Student: How does an antibody grip a site where greasy leucines and methionine lie among charged side chains, with exposed backbone nearby? The target is an AlpA family phage regulatory protein from an unclassified Acidovorax.

Target sequence: MALKAIPIQPDGADTDVPLKLIRRAELANMLGISRSMTYLKGKPDSRYFDPLFPVPIRIGVRMRCFLLSDVKKYLDALAQQRLAA

Starting Fv: VH: DVQLQESGPSLVKPSQTLSLTCSVTGDSSSFAFWSWIRKFPGNRLEYMGYVNYRGRTYYNPSLKSRISITRDTSKNQYYLDLNSVTTEDTATYYCANEPTGYWGQGTLVTVSA VL: DIVLTQSPATLSVTPGNSVSLSCRASQSVLIFLHWYQQKSHESPRLLIKYTIFTMSGIPSRFRGRGRGTRFRLSINSVETEDFGMYFCQQSQGRPATFGGGTKLEIK

A model of the two together, with the target as the first chain:
């Protein structure tokens, strides 16, 4: 199961994906890339750097996650780039 | 919100060109893509192609260069031309806005002698 | 072309019960699988984008899940306005392709 059974968020807003979180391994699985590649895509010094890649947020002291709303924005951007080329 | 409306002839003879217009109203700004999709009798859907905000196009190879999709930005209209039609091109034709996922109402085009 | 196979072809349900619709891809489409609803005499309506992202205005009883080649659309506590056709669509490969549909009808 790619994502844990995270509840569907309430109705009433465009693209209603409120503050749900996923971990890097789940993001990597969604994108079909390695966990290492998700680090490289977010690193400004990497030749794989993608300025649109979601920025992780810190939960507590040691945990970093991604906002699903940021992931959706990234997926939309990828689709637009692919179709614009 | 974006609204789309297809228009054109409902009956076309074989070997002729099927020409349809998609008229768009409402906020269609940004990096929109305007697609044509058709639904055959029996509920099979086929993605035909698109034109994007830069005028770039993509056509489904299955249509073998019979298809042309163009745009008139001044009229906010998008056009489908499908050449050399046969009875197998009988379908309901839709235009759609991506990424919003809004589709027009669809127009049934029958190809018949 | 990437073939999407939907099952069952027809699903009869009493309002208030829950259902799950299946979509299987001939090769991986990653998360780029979308769900549409089409009621009689209406245009298709995008319900869910990228497998899990419910579009604005879509009731929370609609949920998507899956990845790769196997996807499901769940409708919890089906309501009378939910009857109609459901199509999956992939945008990973070119051309984009649609499944054959599942008809959801009253039992």
């Amino acid at each position: 199961m790619a994502l844990k059974a995270i509840p569907i968020q309430p109705d009433g807003a465009d693209t209603d994906v409120p503050l749900k979180l996923i971990r890097r391994a789940e993001l990597a699985n969604m994108l079909g890339i390695s966990r290492s590649m998700t680090y490289l895509k977010g690193k400004p010094d990497s030749r794989y750097f993608d300025p649109l890649f979601p920025v992780p947020i810190r939960i507590g002291v040691r945990m970093r996650c991604f906002l699903l709303s940021d992931v959706k924005k990234y997926l939309d951007a990828l689709a637009q780039q692919r179709l614009a080329a | 919100d974006v609204q789309l409306q297809e228009s054109g002839p409902s009956l076309v003879k074989p070997s002729q060109t099927l020409s349809l217009t998609c008229s768009v109203t409402g906020d269609s700004s940004s990096f929109a893509f305007w697609s044509w999709i058709r639904k055959f009798p029996g509920n099979r859907l086929e993605y035909m192609g698109y034109v994007n905000y830069r005028g770039r196009t993509y056509y489904n190879p299955s249509l073998k260069s019979r298809i042309s999709i163009t745009r008139d930005t001044s009229k906010n209209q998008y056009y489908l031309d499908l050449n050399s039609v046969t009875t197998e091109d009988t379908a309901t034709y839709y235009c759609a806005n991506e990424p919003t996922g809004y589709w027009g109402q669809g127009t049934l085009v029958t190809v018949s002698a | 072309d990437i073939v999407l196979t939907q099952s069952p072809a027809t699903l009869s349900v009493t309002p208030g019960n829950s259902v799950s619709l299946s979509c299987r891809a001939s090769q991986s489409v990653l998360i780029f699988l979308h769900w549409y609803q089409q009621k009689s005499h209406e245009s298709p309506r995008l319900l869910i984008k990228y497998t899990i992202f419910t579009m604005s205005g879509i009731p929370s009883r609609f949920r998507g899940r899956g990845r790769g080649t196997r996807f499901r659309l769940s409708i919890n506590s089906v309501e009378t306005e939910d009857f109609g056709m459901y199509f999956c669509q992939q945008s990973q490969g070119r051309p984009a392709t649609f499944g054959g549909g599942t008809k959801l009808e009253i039992k």

Tutor: It has to cover nonpolar surface while giving polar groups partners. All structures and binding effects here are predictions, with nothing measured. Numbering is sequential along each chain. Antibody residues carry HC (heavy chain) or LC (light chain), and unlabelled residues are the target's.

Student: What do LC K49R and LC T54A do to the starting design?

Tutor: The mutant ranks worse. LC K49, in the framework, forms a salt bridge with D76 despite lying near the positive K72. Arginine keeps the charge but only grazes D76, so geometry may matter too. In CDR-L2, alanine loses threonine's faint contact with D16, and the antibody shifts.

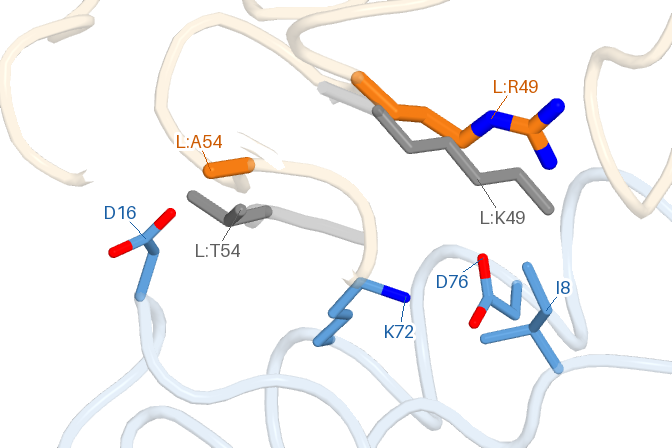
LC K49R and LC T54A near I8, D16, K72 and D76, with old side chains gray, new ones orange and target residues blue. In every panel, a dashed line is a polar contact in that particular model; the description keeps to bonds found in a majority of the models.

Student: And HC R56Y with LC Y50F?

Tutor: That is computed to be unfavorable. LC Y50, in CDR-L2, lies against K72, L75 and D76, hydrogen bonding to D76 and the L75 backbone. Phenylalanine, lacking the hydroxyl, loses both bonds and the K72 contact. HC R56's bond to the A85 backbone goes too, as does LC S91's to R82, so several losses may contribute.

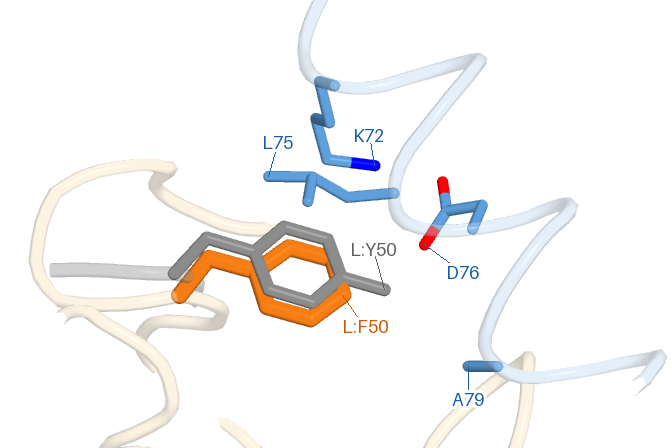
LC Y50F beside K72, L75, D76 and A79.

Student: What about HC Y53F and LC Y50E?

Tutor: This mutant is far less likely to bind, by the model. HC Y53, in CDR-H2, only brushes A84, whereas glutamate at LC 50 replaces a well-packed ring with negative charge near D76. Repulsion is plausible, but no reliable pose emerges to show it.

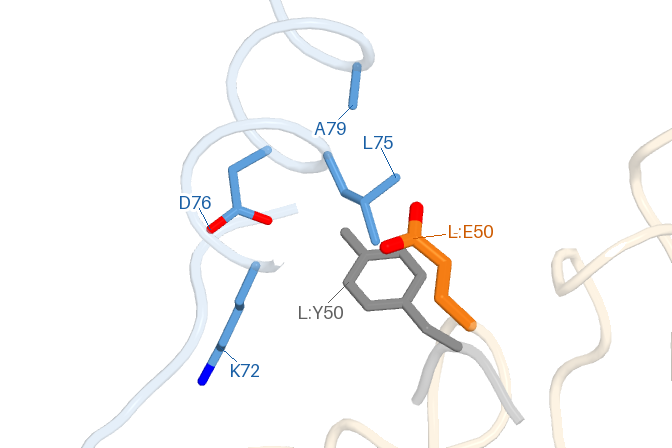
LC Y50E with K72, L75, D76 and A79.

Student: Suppose we pair HC Y50F with LC L30F?

Tutor: The pair is predicted to be deleterious. HC Y50, in CDR-H2, rests on L83 and hydrogen bonds to its backbone, which phenylalanine's side chain cannot do. LC L30, in CDR-L1, skims M30, L31 and G32, where a ring might not fit. The mutant's placement is uncertain.

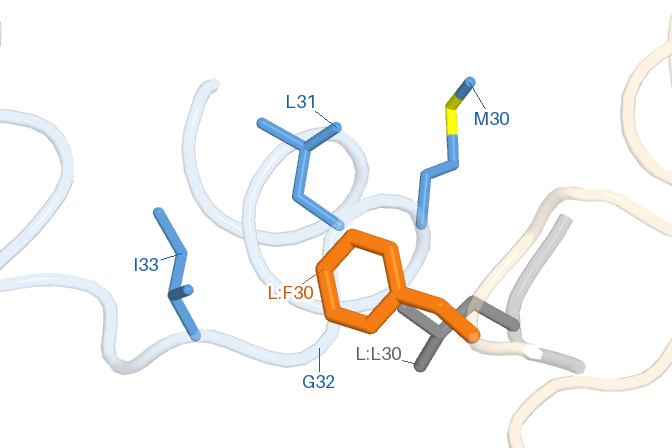
LC L30F near M30, L31, G32 and I33.

Student: And LC L30F with LC Y50D?

Tutor: They are predicted to destabilize the complex greatly. No dependable pose remains, but aspartate presumably can neither cover L75 as tyrosine does nor sit comfortably beside D76. The share due to LC L30F is unknown.

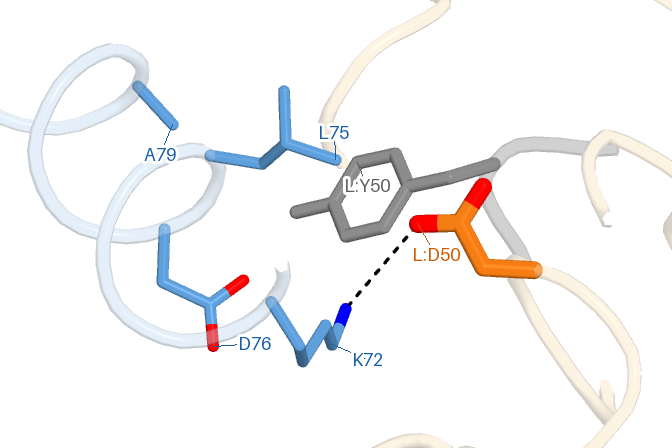
LC Y50D facing K72, L75, D76 and A79.

Student: How do LC L30Y and LC F53I fare?

Tutor: They rank far worse. LC F53, in CDR-L2, lies across M30, L68 and K72, whose long side chain also offers nonpolar surface. Isoleucine may not span that patch, and tyrosine may crowd LC 30, though the model cannot place this mutant with confidence.

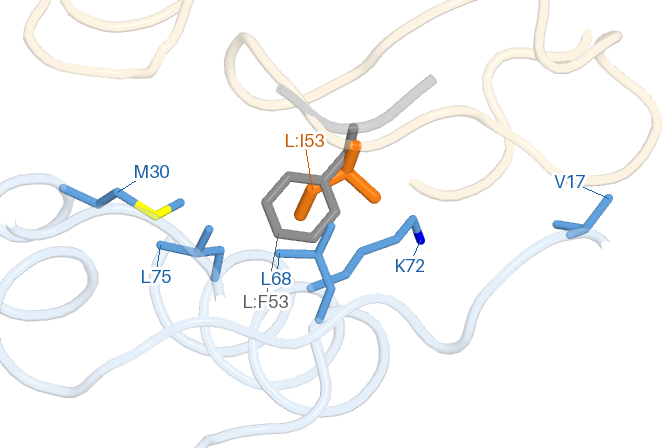
LC F53I among V17, M30, L68, K72 and L75.

Student: What happens with LC F32Y and LC I52F?

Tutor: The change is computed to be unfavorable. In CDR-L1, tyrosine rests on L75 as phenylalanine does, gaining no hydrogen bond. In CDR-L2, the new ring trades a slight touch on L68 for packing against M30. The antibody shifts and HC F31 leaves Q80, which may offset that gain.

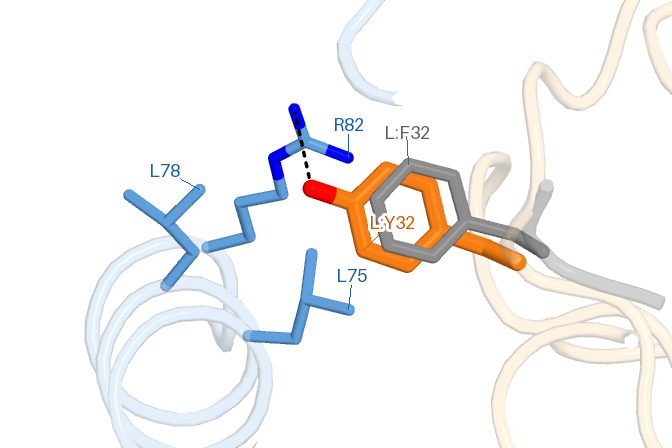
LC F32Y near L75, L78 and R82.

Student: And LC Y50D with LC Q92E?

Tutor: Binding is much less likely, by the model, and no credible pose is found. LC Q92, in CDR-L3, bonds to R82 through its backbone. Glutamate might attract that arginine, but the pair also sacrifices LC Y50's ring and hydroxyl.

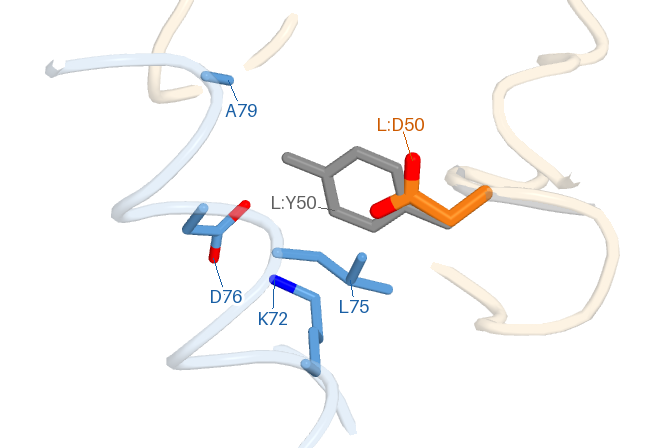
LC Y50D, laid onto the earlier design's pose, with K72, L75, D76 and A79.

Student: What about adding hydroxyls with HC F33Y and LC F53Y?

Tutor: That is predicted to be strongly deleterious. HC F33, in CDR-H1, sits against Q80 and L83, and LC F53 covers its largely nonpolar patch. Burying a hydroxyl without a partner could be costly at either, but the pose is too uncertain to tell.

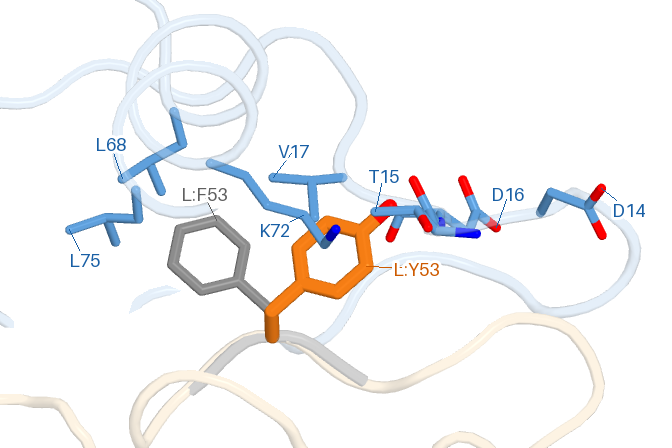
LC F53Y, laid onto the earlier design's pose, near D14, T15, D16, V17, L68, K72 and L75.

Student: And two leucines, LC I52L and LC F53L?

Tutor: This ranks far worse, with no trustworthy pose. LC I52 has little contact with L68 to lose, so I suspect the removal of LC F53's broad ring from M30, L68 and K72.

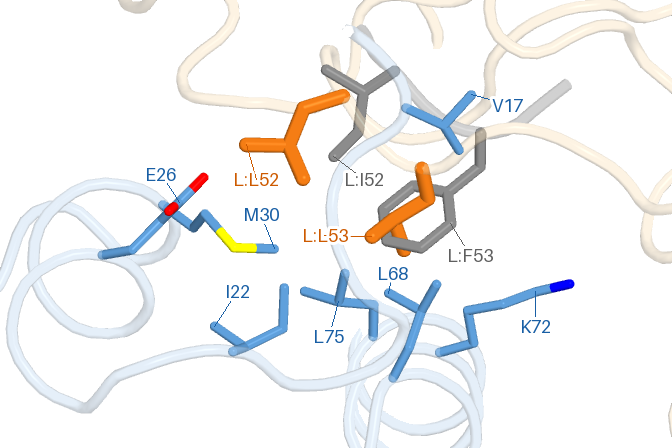
LC F53L and LC I52L among V17, I22, E26, M30, L68, K72 and L75.

Student: What if LC I52L comes with LC Q92D?

Tutor: The combination is predicted to destabilize the complex. Leucine packs more fully on L68, but aspartate finds no lasting partner. As the antibody shifts, the backbone bonds from LC 92 and LC S91 to R82 both disappear, which may explain the result.

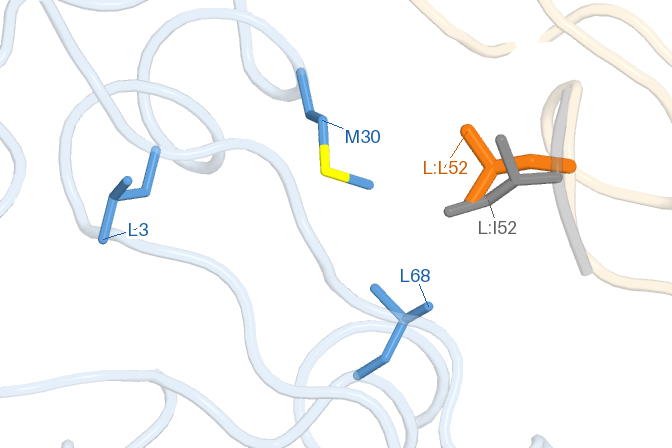
LC I52L near L3, M30 and L68.

Student: How about HC Y50H and LC I31N?

Tutor: The pair is computed to be highly unfavorable. HC Y50 lies on L83, and LC I31, in CDR-L1, on M30 and L75. More polar side chains may suit those greasy partners poorly, though no convincing pose supports the inference.

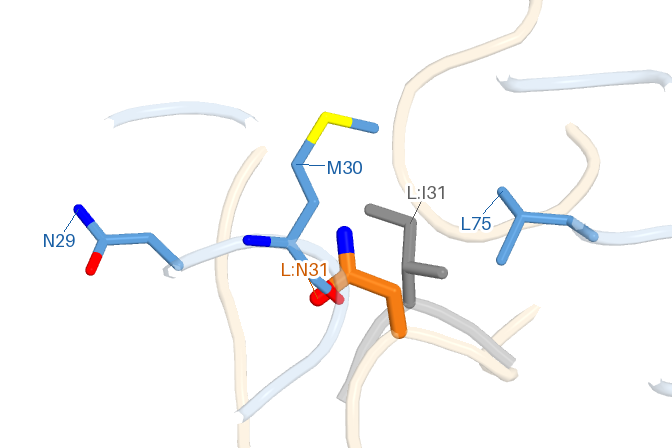
LC I31N beside N29, M30 and L75.

Student: And HC P99L with LC I31A?

Tutor: This is predicted to be beneficial, and becomes the best design so far. Alanine keeps M30 but releases L75. In CDR-H3, proline grazes Q80, while leucine has no consistent contact. The antibody shifts, and HC N52 gains a bond to the A84 backbone, while HC F31 leaves Q80 and LC Y50 leaves K72. These contacts do not clearly explain the improvement.

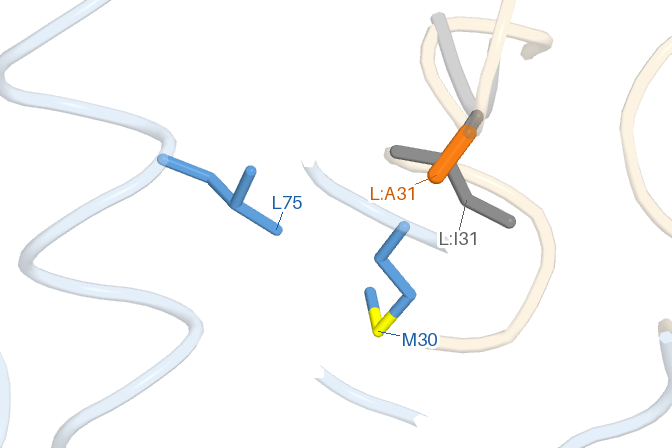
LC I31A with M30 and L75.

Student: On that design, what do HC R54W and LC L30V do?

Tutor: They rank worse. LC L30 now packs on L31 and G32, and valine retains only L31. In CDR-H2, tryptophan loses arginine's slight touch on A84, and HC N52 and HC Y53 also lose their contacts there. That seems to outweigh HC Y50's bond to the L83 backbone and new packing on L78 and A79.

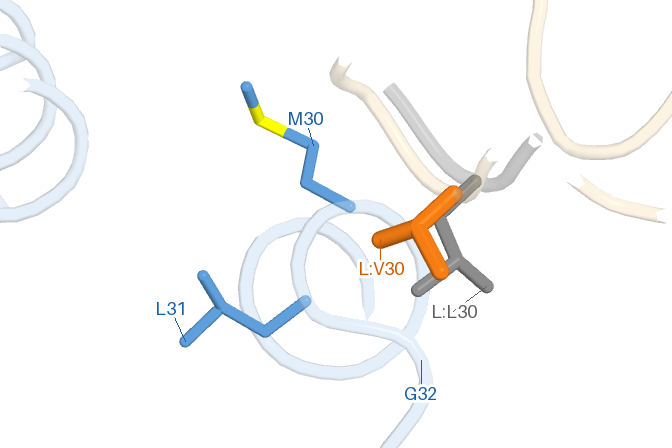
LC L30V near M30, L31 and G32.

Student: What about HC F33P and HC Y58H?

Tutor: This mutant is more likely to bind, by the model, and both mutations carry forward. Proline still contacts L83, so a large ring appears unnecessary there. In CDR-H2, histidine hydrogen bonds to the A85 backbone, where tyrosine has no stable contact. HC N52 also packs on A84, LC Y50 regains K72 and LC F53 reaches L75.

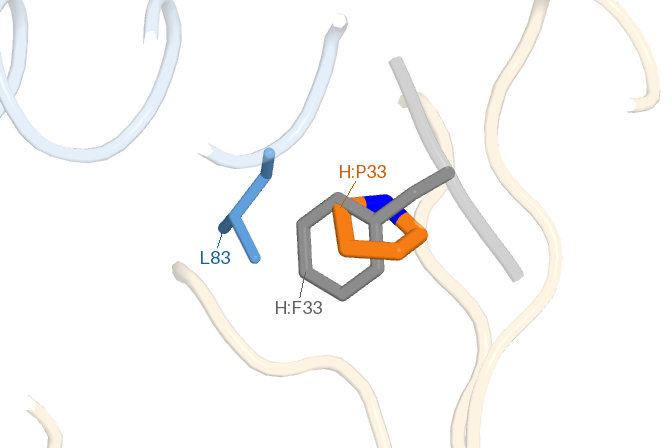
HC F33P beside L83.

Student: And adding LC L30G and LC S91T?

Tutor: They are predicted to stabilize the complex, and both stay. Glycine gives up packing on G32 for light contact with M30, L31 and G32. In CDR-L3, threonine bonds to R82 through its backbone, where serine only brushes it. The antibody shifts: LC A31 trades packing on M30 for L75, LC F53 leaves L75, LC F32 reaches L78 and LC K49 gains a salt bridge with D14. Glycine's flexibility may permit this, but neither mutation is isolated.

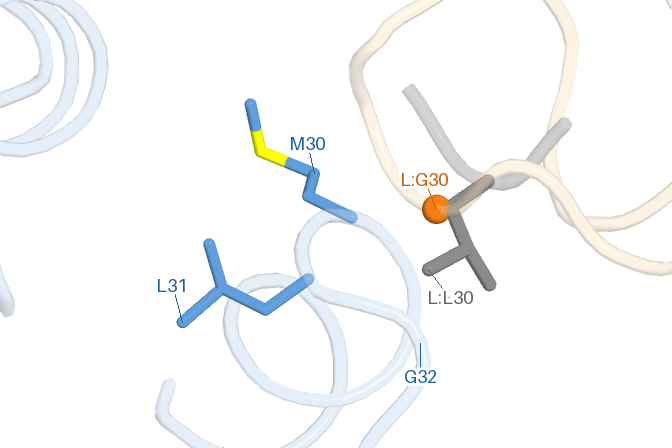
LC L30G near M30, L31 and G32.

Student: Which design is best overall?

Tutor: That one, combining HC F33P, HC Y58H, HC P99L, LC L30G, LC I31A and LC S91T. It ranks far better than the start, with a confidently predicted interface.

Final Fv: VH: DVQLQESGPSLVKPSQTLSLTCSVTGDSSSFAPWSWIRKFPGNRLEYMGYVNYRGRTHYNPSLKSRISITRDTSKNQYYLDLNSVTTEDTATYYCANELTGYWGQGTLVTVSA VL: DIVLTQSPATLSVTPGNSVSLSCRASQSVGAFLHWYQQKSHESPRLLIKYTIFTMSGIPSRFRGRGRGTRFRLSINSVETEDFGMYFCQQTQGRPATFGGGTKLEIK

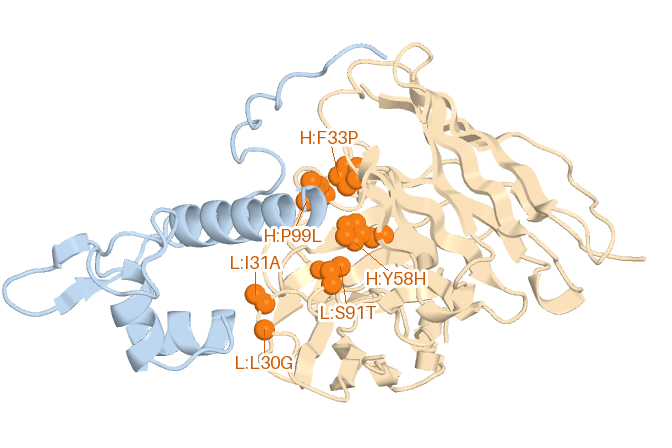
The whole final complex, with the target pale blue, the antibody pale orange and side chains that differ from the start as orange spheres.

Student: So what does this target want from a binder?

Tutor: The predictions favor aromatic cover for its nonpolar surface: LC F53 over M30, L68 and K72, LC F32 over L75 and L78, and LC Y50 over L75 with its hydroxyl bonding to D76. LC K49 supplies positive charge for D14 and D76, while LC T54 and LC S56 hydrogen bond along the loop from A13 to D16.

At the target's tail, they favor nonpolar contact around L83 from HC P33, HC Y50 and HC L99, with HC N52 and HC H58 bonding to exposed backbone. R82 takes hydrogen bonds from CDR-L3, and small residues at LC 30 and LC 31 fit near M30.

Because mutations come in pairs, the cautions are inferences. The predictions disfavor acids at LC 50 or LC 92, rings at LC 30, polar asparagine at LC 31, and replacing LC F53 or either Y50 of the antibody, even with a close chemical relative.